# Designing a minibinder for a MarR family regulator

The target is a MarR family winged helix-turn-helix transcriptional regulator from Corynebacterium glaucum.

Target sequence: MSAPSHNPIHAEMAGRLGNGVKRVESQIERVKSRALRPLDLTLPQYVTLMMLKLEPEQTAAQLSRTVLVSTQTMATILKNLERKGLIERSHTDLHARVLLNTLTKEGEELVRKADQVVAKIEQDLKEAFSPSEFEQFTAYLERAQEHLANIEQR

Starting binder sequence: SEEEEEEDRLLRQAIEDARTRFLDAVLSGRPASAPGGSPEEAEEELRRMYRELFALIDAYDAFRAR

Here is the predicted structure of the unmutated complex.
Amino acid sequence: MSAPSHNPIHAEMAGRLGNGVKRVESQIERVKSRALRPLDLTLPQYVTLMMLKLEPEQTAAQLSRTVLVSTQTMATILKNLERKGLIERSHTDLHARVLLNTLTKEGEELVRKADQVVAKIEQDLKEAFSPSEFEQFTAYLERAQEHLANIEQR
Amino acid sequence: SEEEEEEDRLLRQAIEDARTRFLDAVLSGRPASAPGGSPEEAEEELRRMYRELFALIDAYDAFRAR
Repeated sequence: MSAPSHNPIHAEMAGRLGNGVKRVESQIERVKSRALRPLDLTLPQYVTLMMLKLEPEQTAAQLSRTVLVSTQTMATILKNLERKGLIERSHTDLHARVLLNTLTKEGEELVRKADQVVAKIEQDLKEAFSPSEFEQFTAYLERAQEHLANIEQR
Repeated sequence: SEEEEEEDRLLRQAIEDARTRFLDAVLSGRPASAPGGSPEEAEEELRRMYRELFALIDAYDAFRAR
């Protein structure tokens, strides 16, 4: 199948790079979200669990700033994770009003499974290309990012 | 001042760059650059990336508090 002009996806990407990139990004997000559904996790919940795996005992304020969501949005995420038994909250001796969030054993196990699911999706996507095709595709994306960064510096 | 506005911009850009790199690595499941390629080494690299982002955010907060 090497007739790109007859492939609707290739025709769309050839027309406007931003549209093609956005469409692929949206498809990747949907595939990851669907793959996490059997684990009863959304992507924001998965990212939150990963942050807590990497650095335990974090506040809602710390977590919200790393993923650019409101503190209210993060509080909702954390409340749902707590109800699922995936995190627990504690107070510090120094700050009675500050709640620290930490993974439970169940949360540790679930995020490990979710990490494997996410990693498998990316590996499958990479394997849809030859090594040289993947290298070239990555180089084109890096060139676009560099060009856009130059525009942002203006 | 112009110097303070430039430092603010540079710090915000560094935070955005570090955040993007971290979230990309998390959403891809493993950073490809980890030596040896073991799951433990990949996780340690993610932890280093997250701590770098954390440190930049702390530096920005300190800058803003001046």

Every structure and every effect on binding described here comes from a computer prediction of the complex, not from a measurement.

## Step 1: R9->D

R9->D leaves predicted binding about the same, so the starting design remains the running best. Neither side chain keeps a steady contact with the target from this spot in the binder's first helix, which probably explains why reversing the charge matters so little.

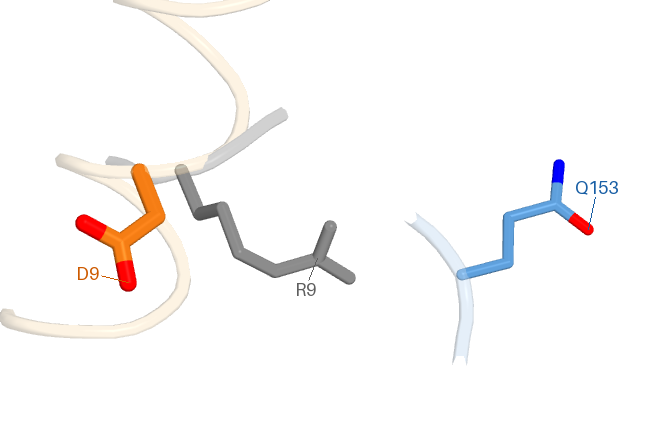
R9->D near target Q153, with the old side chain in gray, the new one in orange and target residues in blue. Throughout, dashed lines are the polar contacts of just the one model drawn; some don't hold up in repeat predictions, and the text doesn't count them.

## Step 2: F54->R

F54->R gives a better predicted binder and becomes the running best. In the binder's second helix, F54 rested against target Q62, whereas R54 hydrogen-bonds to target Q58. This patch of the target is polar, so a flexible hydrogen-bond donor plausibly suits it better than a hydrophobic ring.

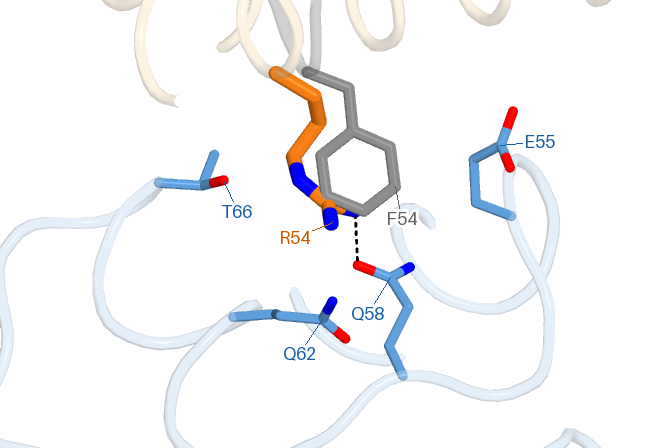
F54->R with target E55, Q58, Q62 and T66.

## Step 3: R19->S

R19->S is predicted to destabilize the complex and is not kept. From the first helix, R19 hydrogen-bonds to the backbone of target R65 and T66 and lies against target T66 and L68. Serine retains the T66 bond and the L68 contact but loses the bond to R65, and binder F22 also leaves target T66. New contacts from binder E16 and L23 apparently cannot replace arginine's long reach.

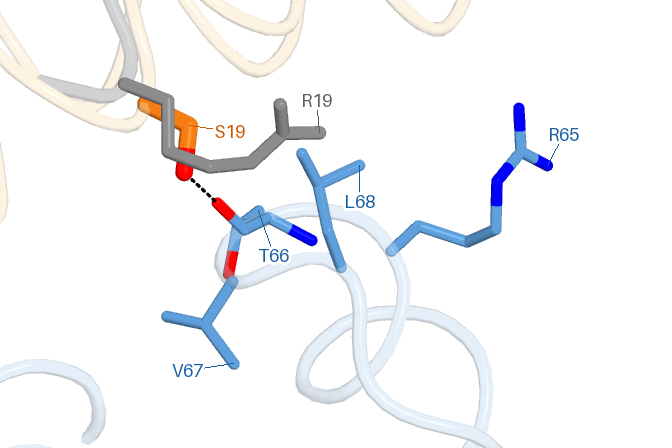
R19->S with target R65, T66, V67 and L68.

## Step 4: D24->S and P31->I

With D24->S and P31->I, the design is a far better predicted binder, and both substitutions enter the running best. Position 24, in the first helix, has no steady target contact before or after. In the loop between the helices, P31 had none either, but I31 settles against target M50 and makes a backbone hydrogen bond to target D115. Binder A32 now also bonds to D115 through its backbone and touches target Q116.

Replacing proline frees a backbone NH and changes the shapes the loop can take, while isoleucine offers a hydrophobic partner for methionine. The contacts point to the loop, although this step cannot separate the two substitutions.

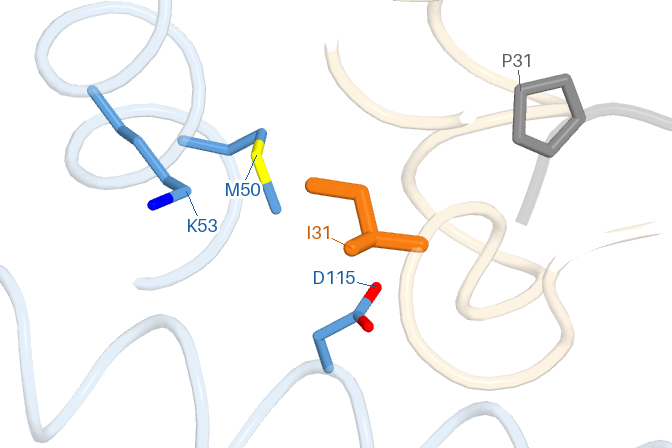
P31->I with target M50, K53 and D115, the old binder overlaid on the new pose.

## Step 5: Y50->R and L53->G

Together, Y50->R and L53->G are predicted to destabilize the complex severely, and both are discarded. In the running best, these second-helix residues cover much of the site: Y50 lies across target M51, L54, E55, Q58 and T66 and hydrogen-bonds to Q58, while L53 leans on T66. The variant cannot be placed reliably, so its contacts are unknown. A charge beside hydrophobic residues could be responsible, as could glycine, which removes a side chain and tends to weaken helices.

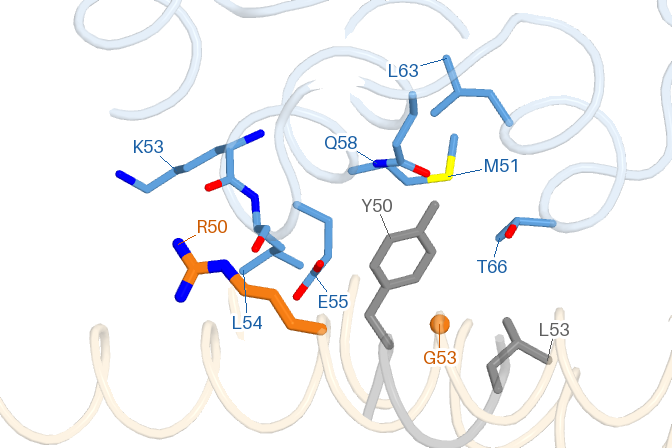
Y50->R and L53->G overlaid on the earlier pose, with target M51, K53, L54, E55, Q58, L63 and T66.

## Step 6: Y50->M

Y50->M makes little difference to predicted binding and is not carried forward. Methionine keeps tyrosine's contacts with target M51, L54 and E55 but gives up Q58 and T66. Elsewhere, binder R54 gains a hydrogen bond to target T66, and binder I31 loses its bond to target D115. Hydrophobic coverage at position 50 therefore seems more important than the ring or its hydroxyl.

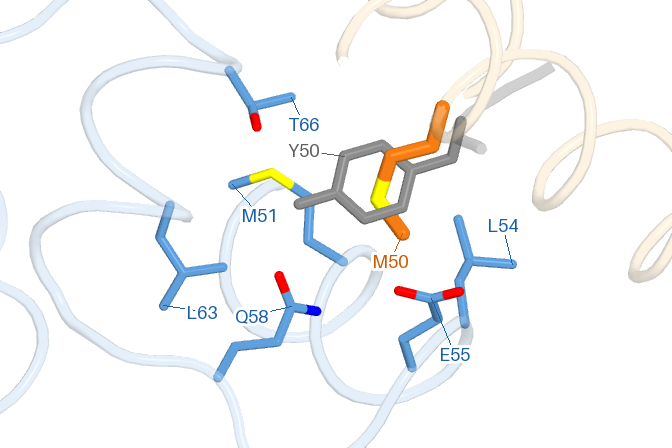
Y50->M with target M51, L54, E55, Q58, L63 and T66.

## Step 7: R30->V and I31->P

The loop substitutions R30->V and I31->P produce a poorer predicted binder, so the running best stands. Position 30 only grazes target D115 with either side chain. Proline at 31 touches D115 but loses isoleucine's backbone bond to it and the contact with target M50. Binder R54 also loses the salt bridge it makes with target E55 in the running best. Proline's missing NH is a likely cause, though valine may contribute.

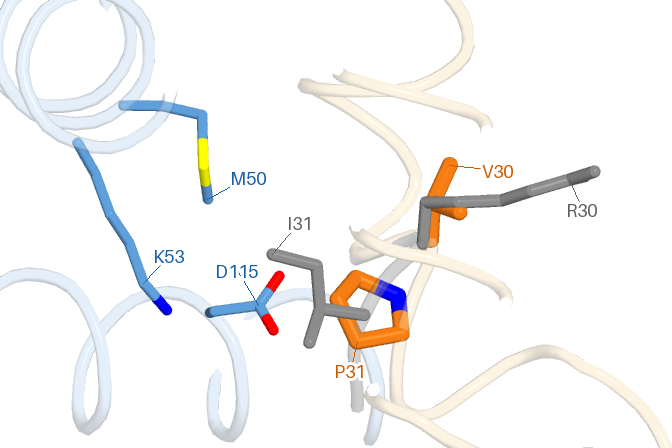
I31->P and R30->V with target M50, K53 and D115.

## Step 8: I31->Y

I31->Y is predicted to destabilize the complex and is dropped. Tyrosine loses both the target M50 contact and the backbone bond to target D115, and merely brushes target A119. Binder A32 comes away from target D115 and Q116, although binder R30 gains a salt bridge to D115. This single substitution shows that position 31 matters in the predictions. An available NH is apparently not enough, and the bulky ring may not fit where isoleucine does.

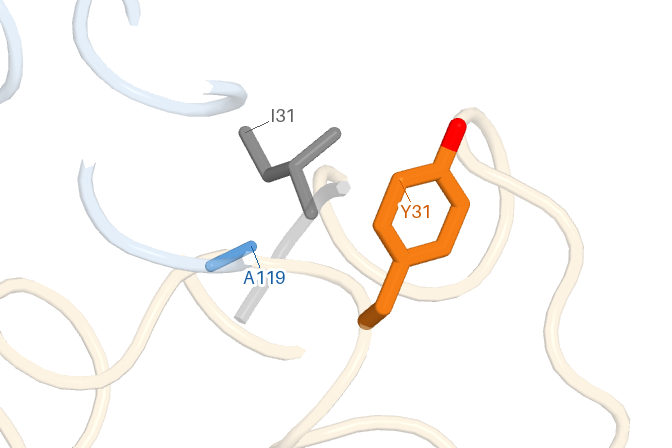
I31->Y with target A119, the old binder overlaid on the new pose.

## Step 9: R30->I and L46->E

A far poorer predicted binder results from R30->I and L46->E, and neither is kept. Before the change, R30 in the loop only skims target D115, while L46 in the second helix sits against target M50 and L54. The variant has no dependable modelled position. Burying a carboxylate against that hydrophobic pair would be costly, making glutamate the likelier cause, but it is not tested alone.

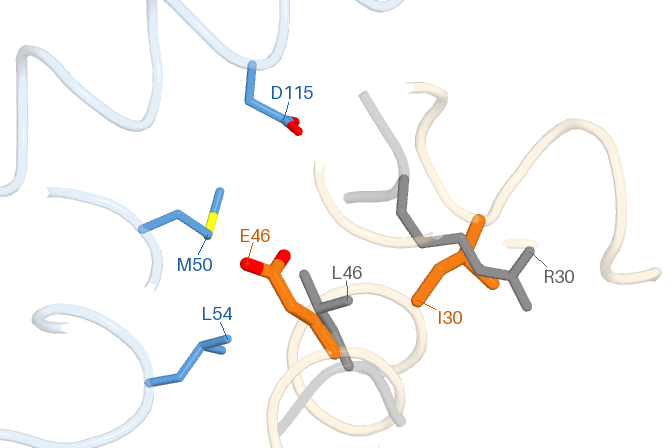
L46->E and R30->I overlaid on the earlier pose, with target M50, L54 and D115.

## Step 10: R51->D

Predicted binding is essentially unchanged by R51->D, and the running best keeps arginine. R51, in the second helix, forms a salt bridge with target E55, whereas aspartate puts a like charge beside it. The contacts do not explain why this is tolerated, though water can screen charges at the edge of an interface.

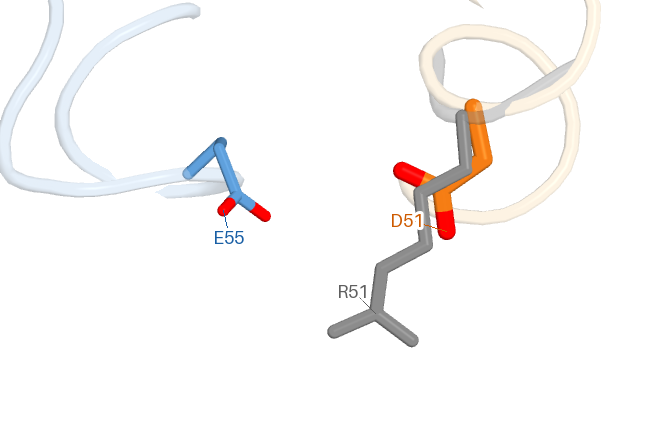
R51->D with target E55.

## Step 11: V26->M and R54->Y

V26->M with R54->Y is predicted to destabilize the complex greatly, and the pair is rejected. Late in the first helix, V26 nestles against target Y46, V47 and M50. Methionine keeps the backbone hydrogen bond to Y46 but no longer rests against that residue. Y54 trades the salt bridge with target E55 for contact with target Q62, much as F54 had. Binder S28 and L46 also lose contact with target E122 and M50, respectively. Either substitution could account for the loss.

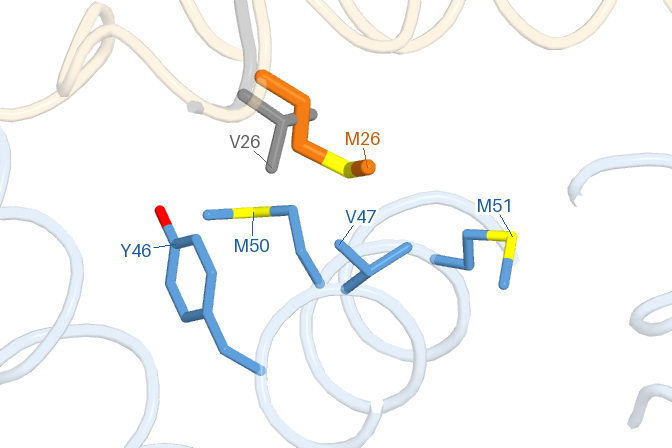
V26->M with target Y46, V47, M50 and M51.

## Step 12: L46->Y and D61->W

The variant carrying L46->Y and D61->W is a much poorer predicted binder and is set aside. Both positions lie in the second helix. Tyrosine still meets target M50 and L54, but binder I31 loses its bond to target D115, perhaps because the larger ring crowds the loop. Tryptophan lies against target R65 without aspartate's salt bridge. Crowding and lost charge pairing are both plausible explanations.

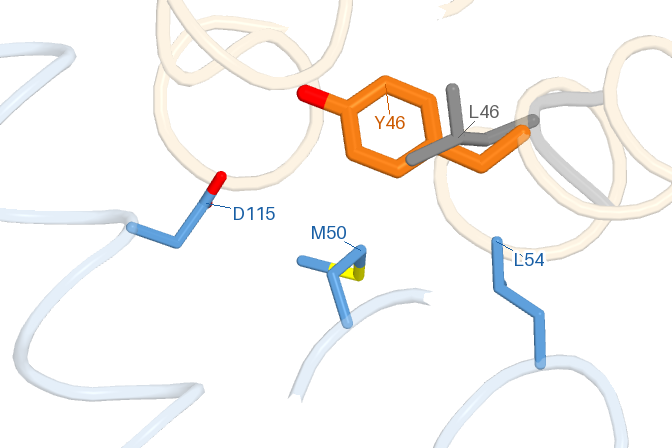
L46->Y with target M50, L54 and D115.

## Step 13: Q13->F

Q13->F is predicted neither to stabilize nor to destabilize the complex appreciably, so it is not adopted. In the first helix, Q13 scarcely reaches target E152, and phenylalanine makes fuller contact. A charged residue near the end of the target chain probably offers a hydrophobic ring little to gain.

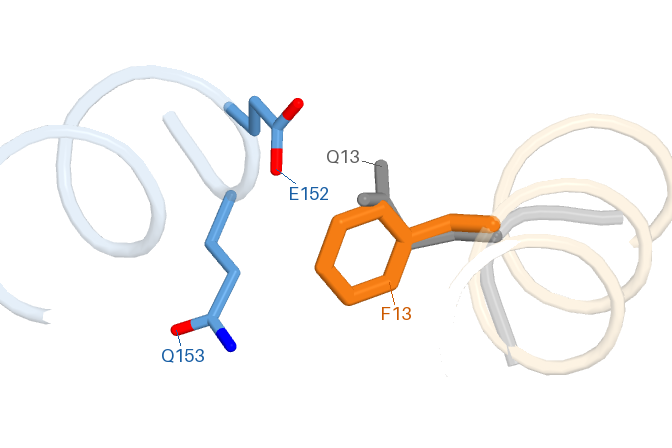
Q13->F with target E152 and Q153.

## Step 14: L27->A and R51->Q

L27->A and R51->Q yield a comparable predicted binder, leaving the running best in place. In the first helix, alanine loses leucine's contact with target V47 but preserves the backbone hydrogen bond to target K32, which needs no particular side chain. Glutamine replaces the salt bridge to target E55 with a hydrogen bond, consistent with the tolerance position 51 showed for aspartate.

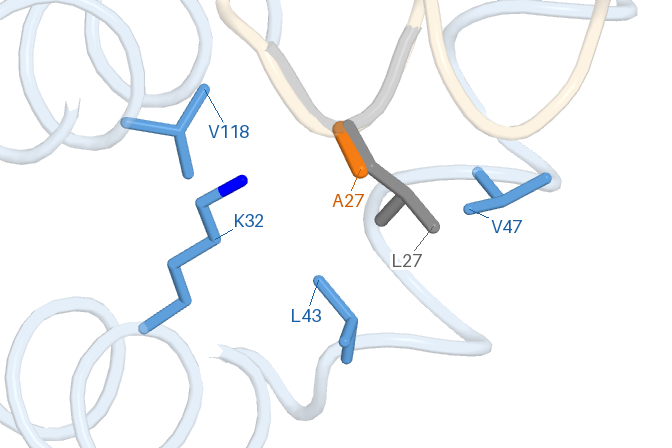
L27->A with target K32, L43, V47 and V118.

## Step 15: G29->N and R54->T

A large predicted destabilization follows G29->N and R54->T, so neither goes forward. In the loop, G29 lies just within reach of target Y46, D115, V118 and A119, while asparagine only brushes A119. Binder I31 loses its hold on target M50 and D115, and binder V26 leaves target V47. T54 loses the salt bridge to target E55 and only grazes target T66. The loop may need glycine's small size and flexibility, but the loss of arginine could matter as well.

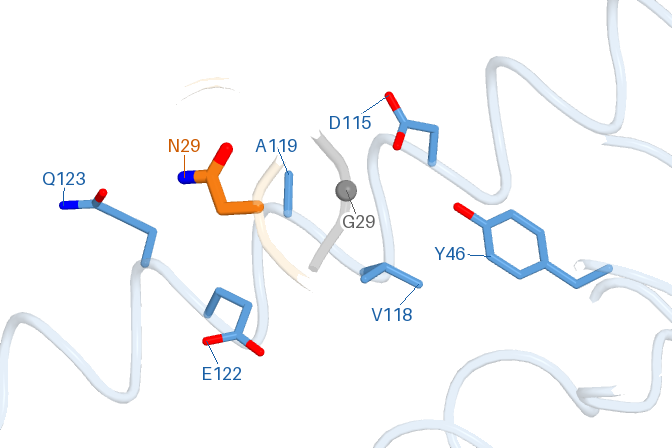
G29->N with target Y46, D115, V118, A119, E122 and Q123.

## Step 16: S28->K

S28->K has no clear effect on predicted stability and is not retained. At the end of the first helix, both residues touch target E122, but lysine forms no salt bridge despite its opposite charge. Binder L27 loses contact with target V47, and binder I31 loses its bond to target D115. As in step 6, that bond can disappear without a predicted penalty.

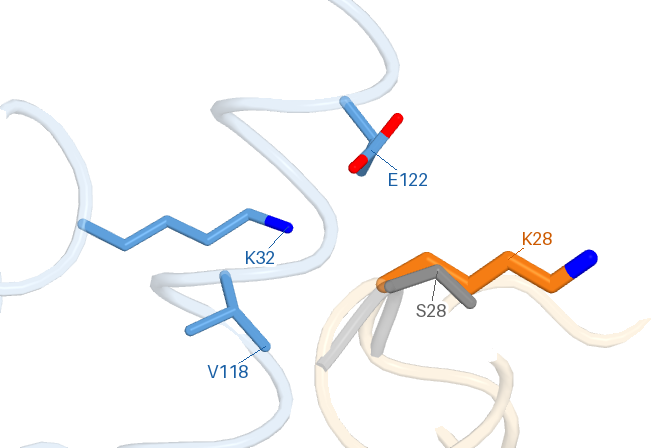
S28->K with target K32, V118 and E122.

## Step 17: Q13->L and L23->F

With Q13->L and L23->F, the design is about as good a predicted binder as the running best, which stays unchanged. Both positions are in the first helix. L13 makes closer contact with target E152 than glutamine does. L23 only skims target V47 and T66, whereas F23 lies against these and target M51 and V67. Binder R9 and I57 also gain contacts, but binder F22 leaves target T66. The contacts alone do not explain why the added coverage brings no gain.

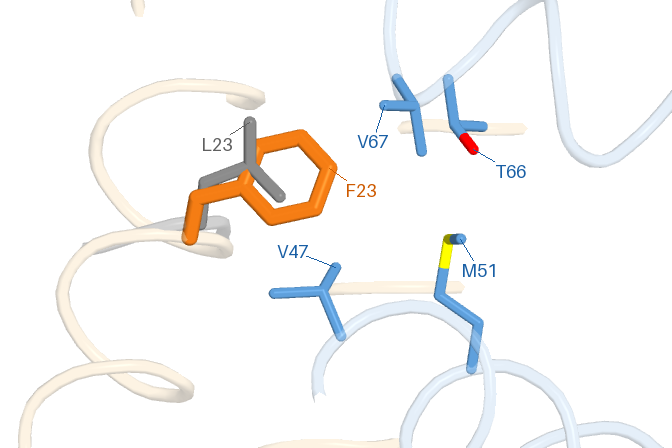
L23->F with target V47, M51, T66 and V67.

## The overall best design

The best design comes from step 4 and carries F54->R, D24->S and P31->I. It is a far better predicted binder than the starting design, and its interface is modelled with confidence.

Final sequence: SEEEEEEDRLLRQAIEDARTRFLSAVLSGRIASAPGGSPEEAEEELRRMYRELRALIDAYDAFRAR

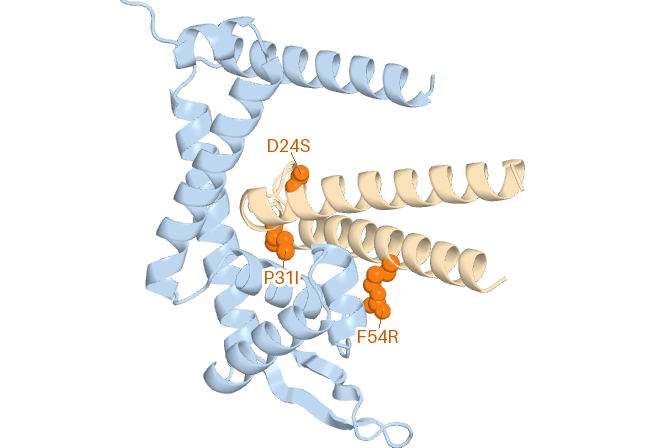
The final complex, with the target in pale blue, the binder in pale orange and side chains that differ from the start as orange spheres.

## What this target wants from a binder

The predictions favor hydrophobic coverage of target Y46, V47, M50, M51 and L54, supplied by binder F22, V26, I31, L46 and Y50. Position 31 does better with isoleucine than with tyrosine, probably because isoleucine fits against target M50 and lets the loop lie along target D115. Position 50 accepts tyrosine or methionine.

Around this center, they favor long polar side chains: binder R19 reaching the backbone of target R65 and T66, and binder R54 near target E55 and Q58. Binder positions 9, 13, 23, 27, 28 and 51 tolerate the substitutions tried, with no predicted gain.

The predictions argue against serine at binder position 19, phenylalanine at 54 and tyrosine at 31. Paired substitutions suggest, less certainly, avoiding proline at 31, charges at 46 or 50, larger residues at 26, 29 or 46, glycine at 53, and loss of the salt bridge between binder D61 and target R65.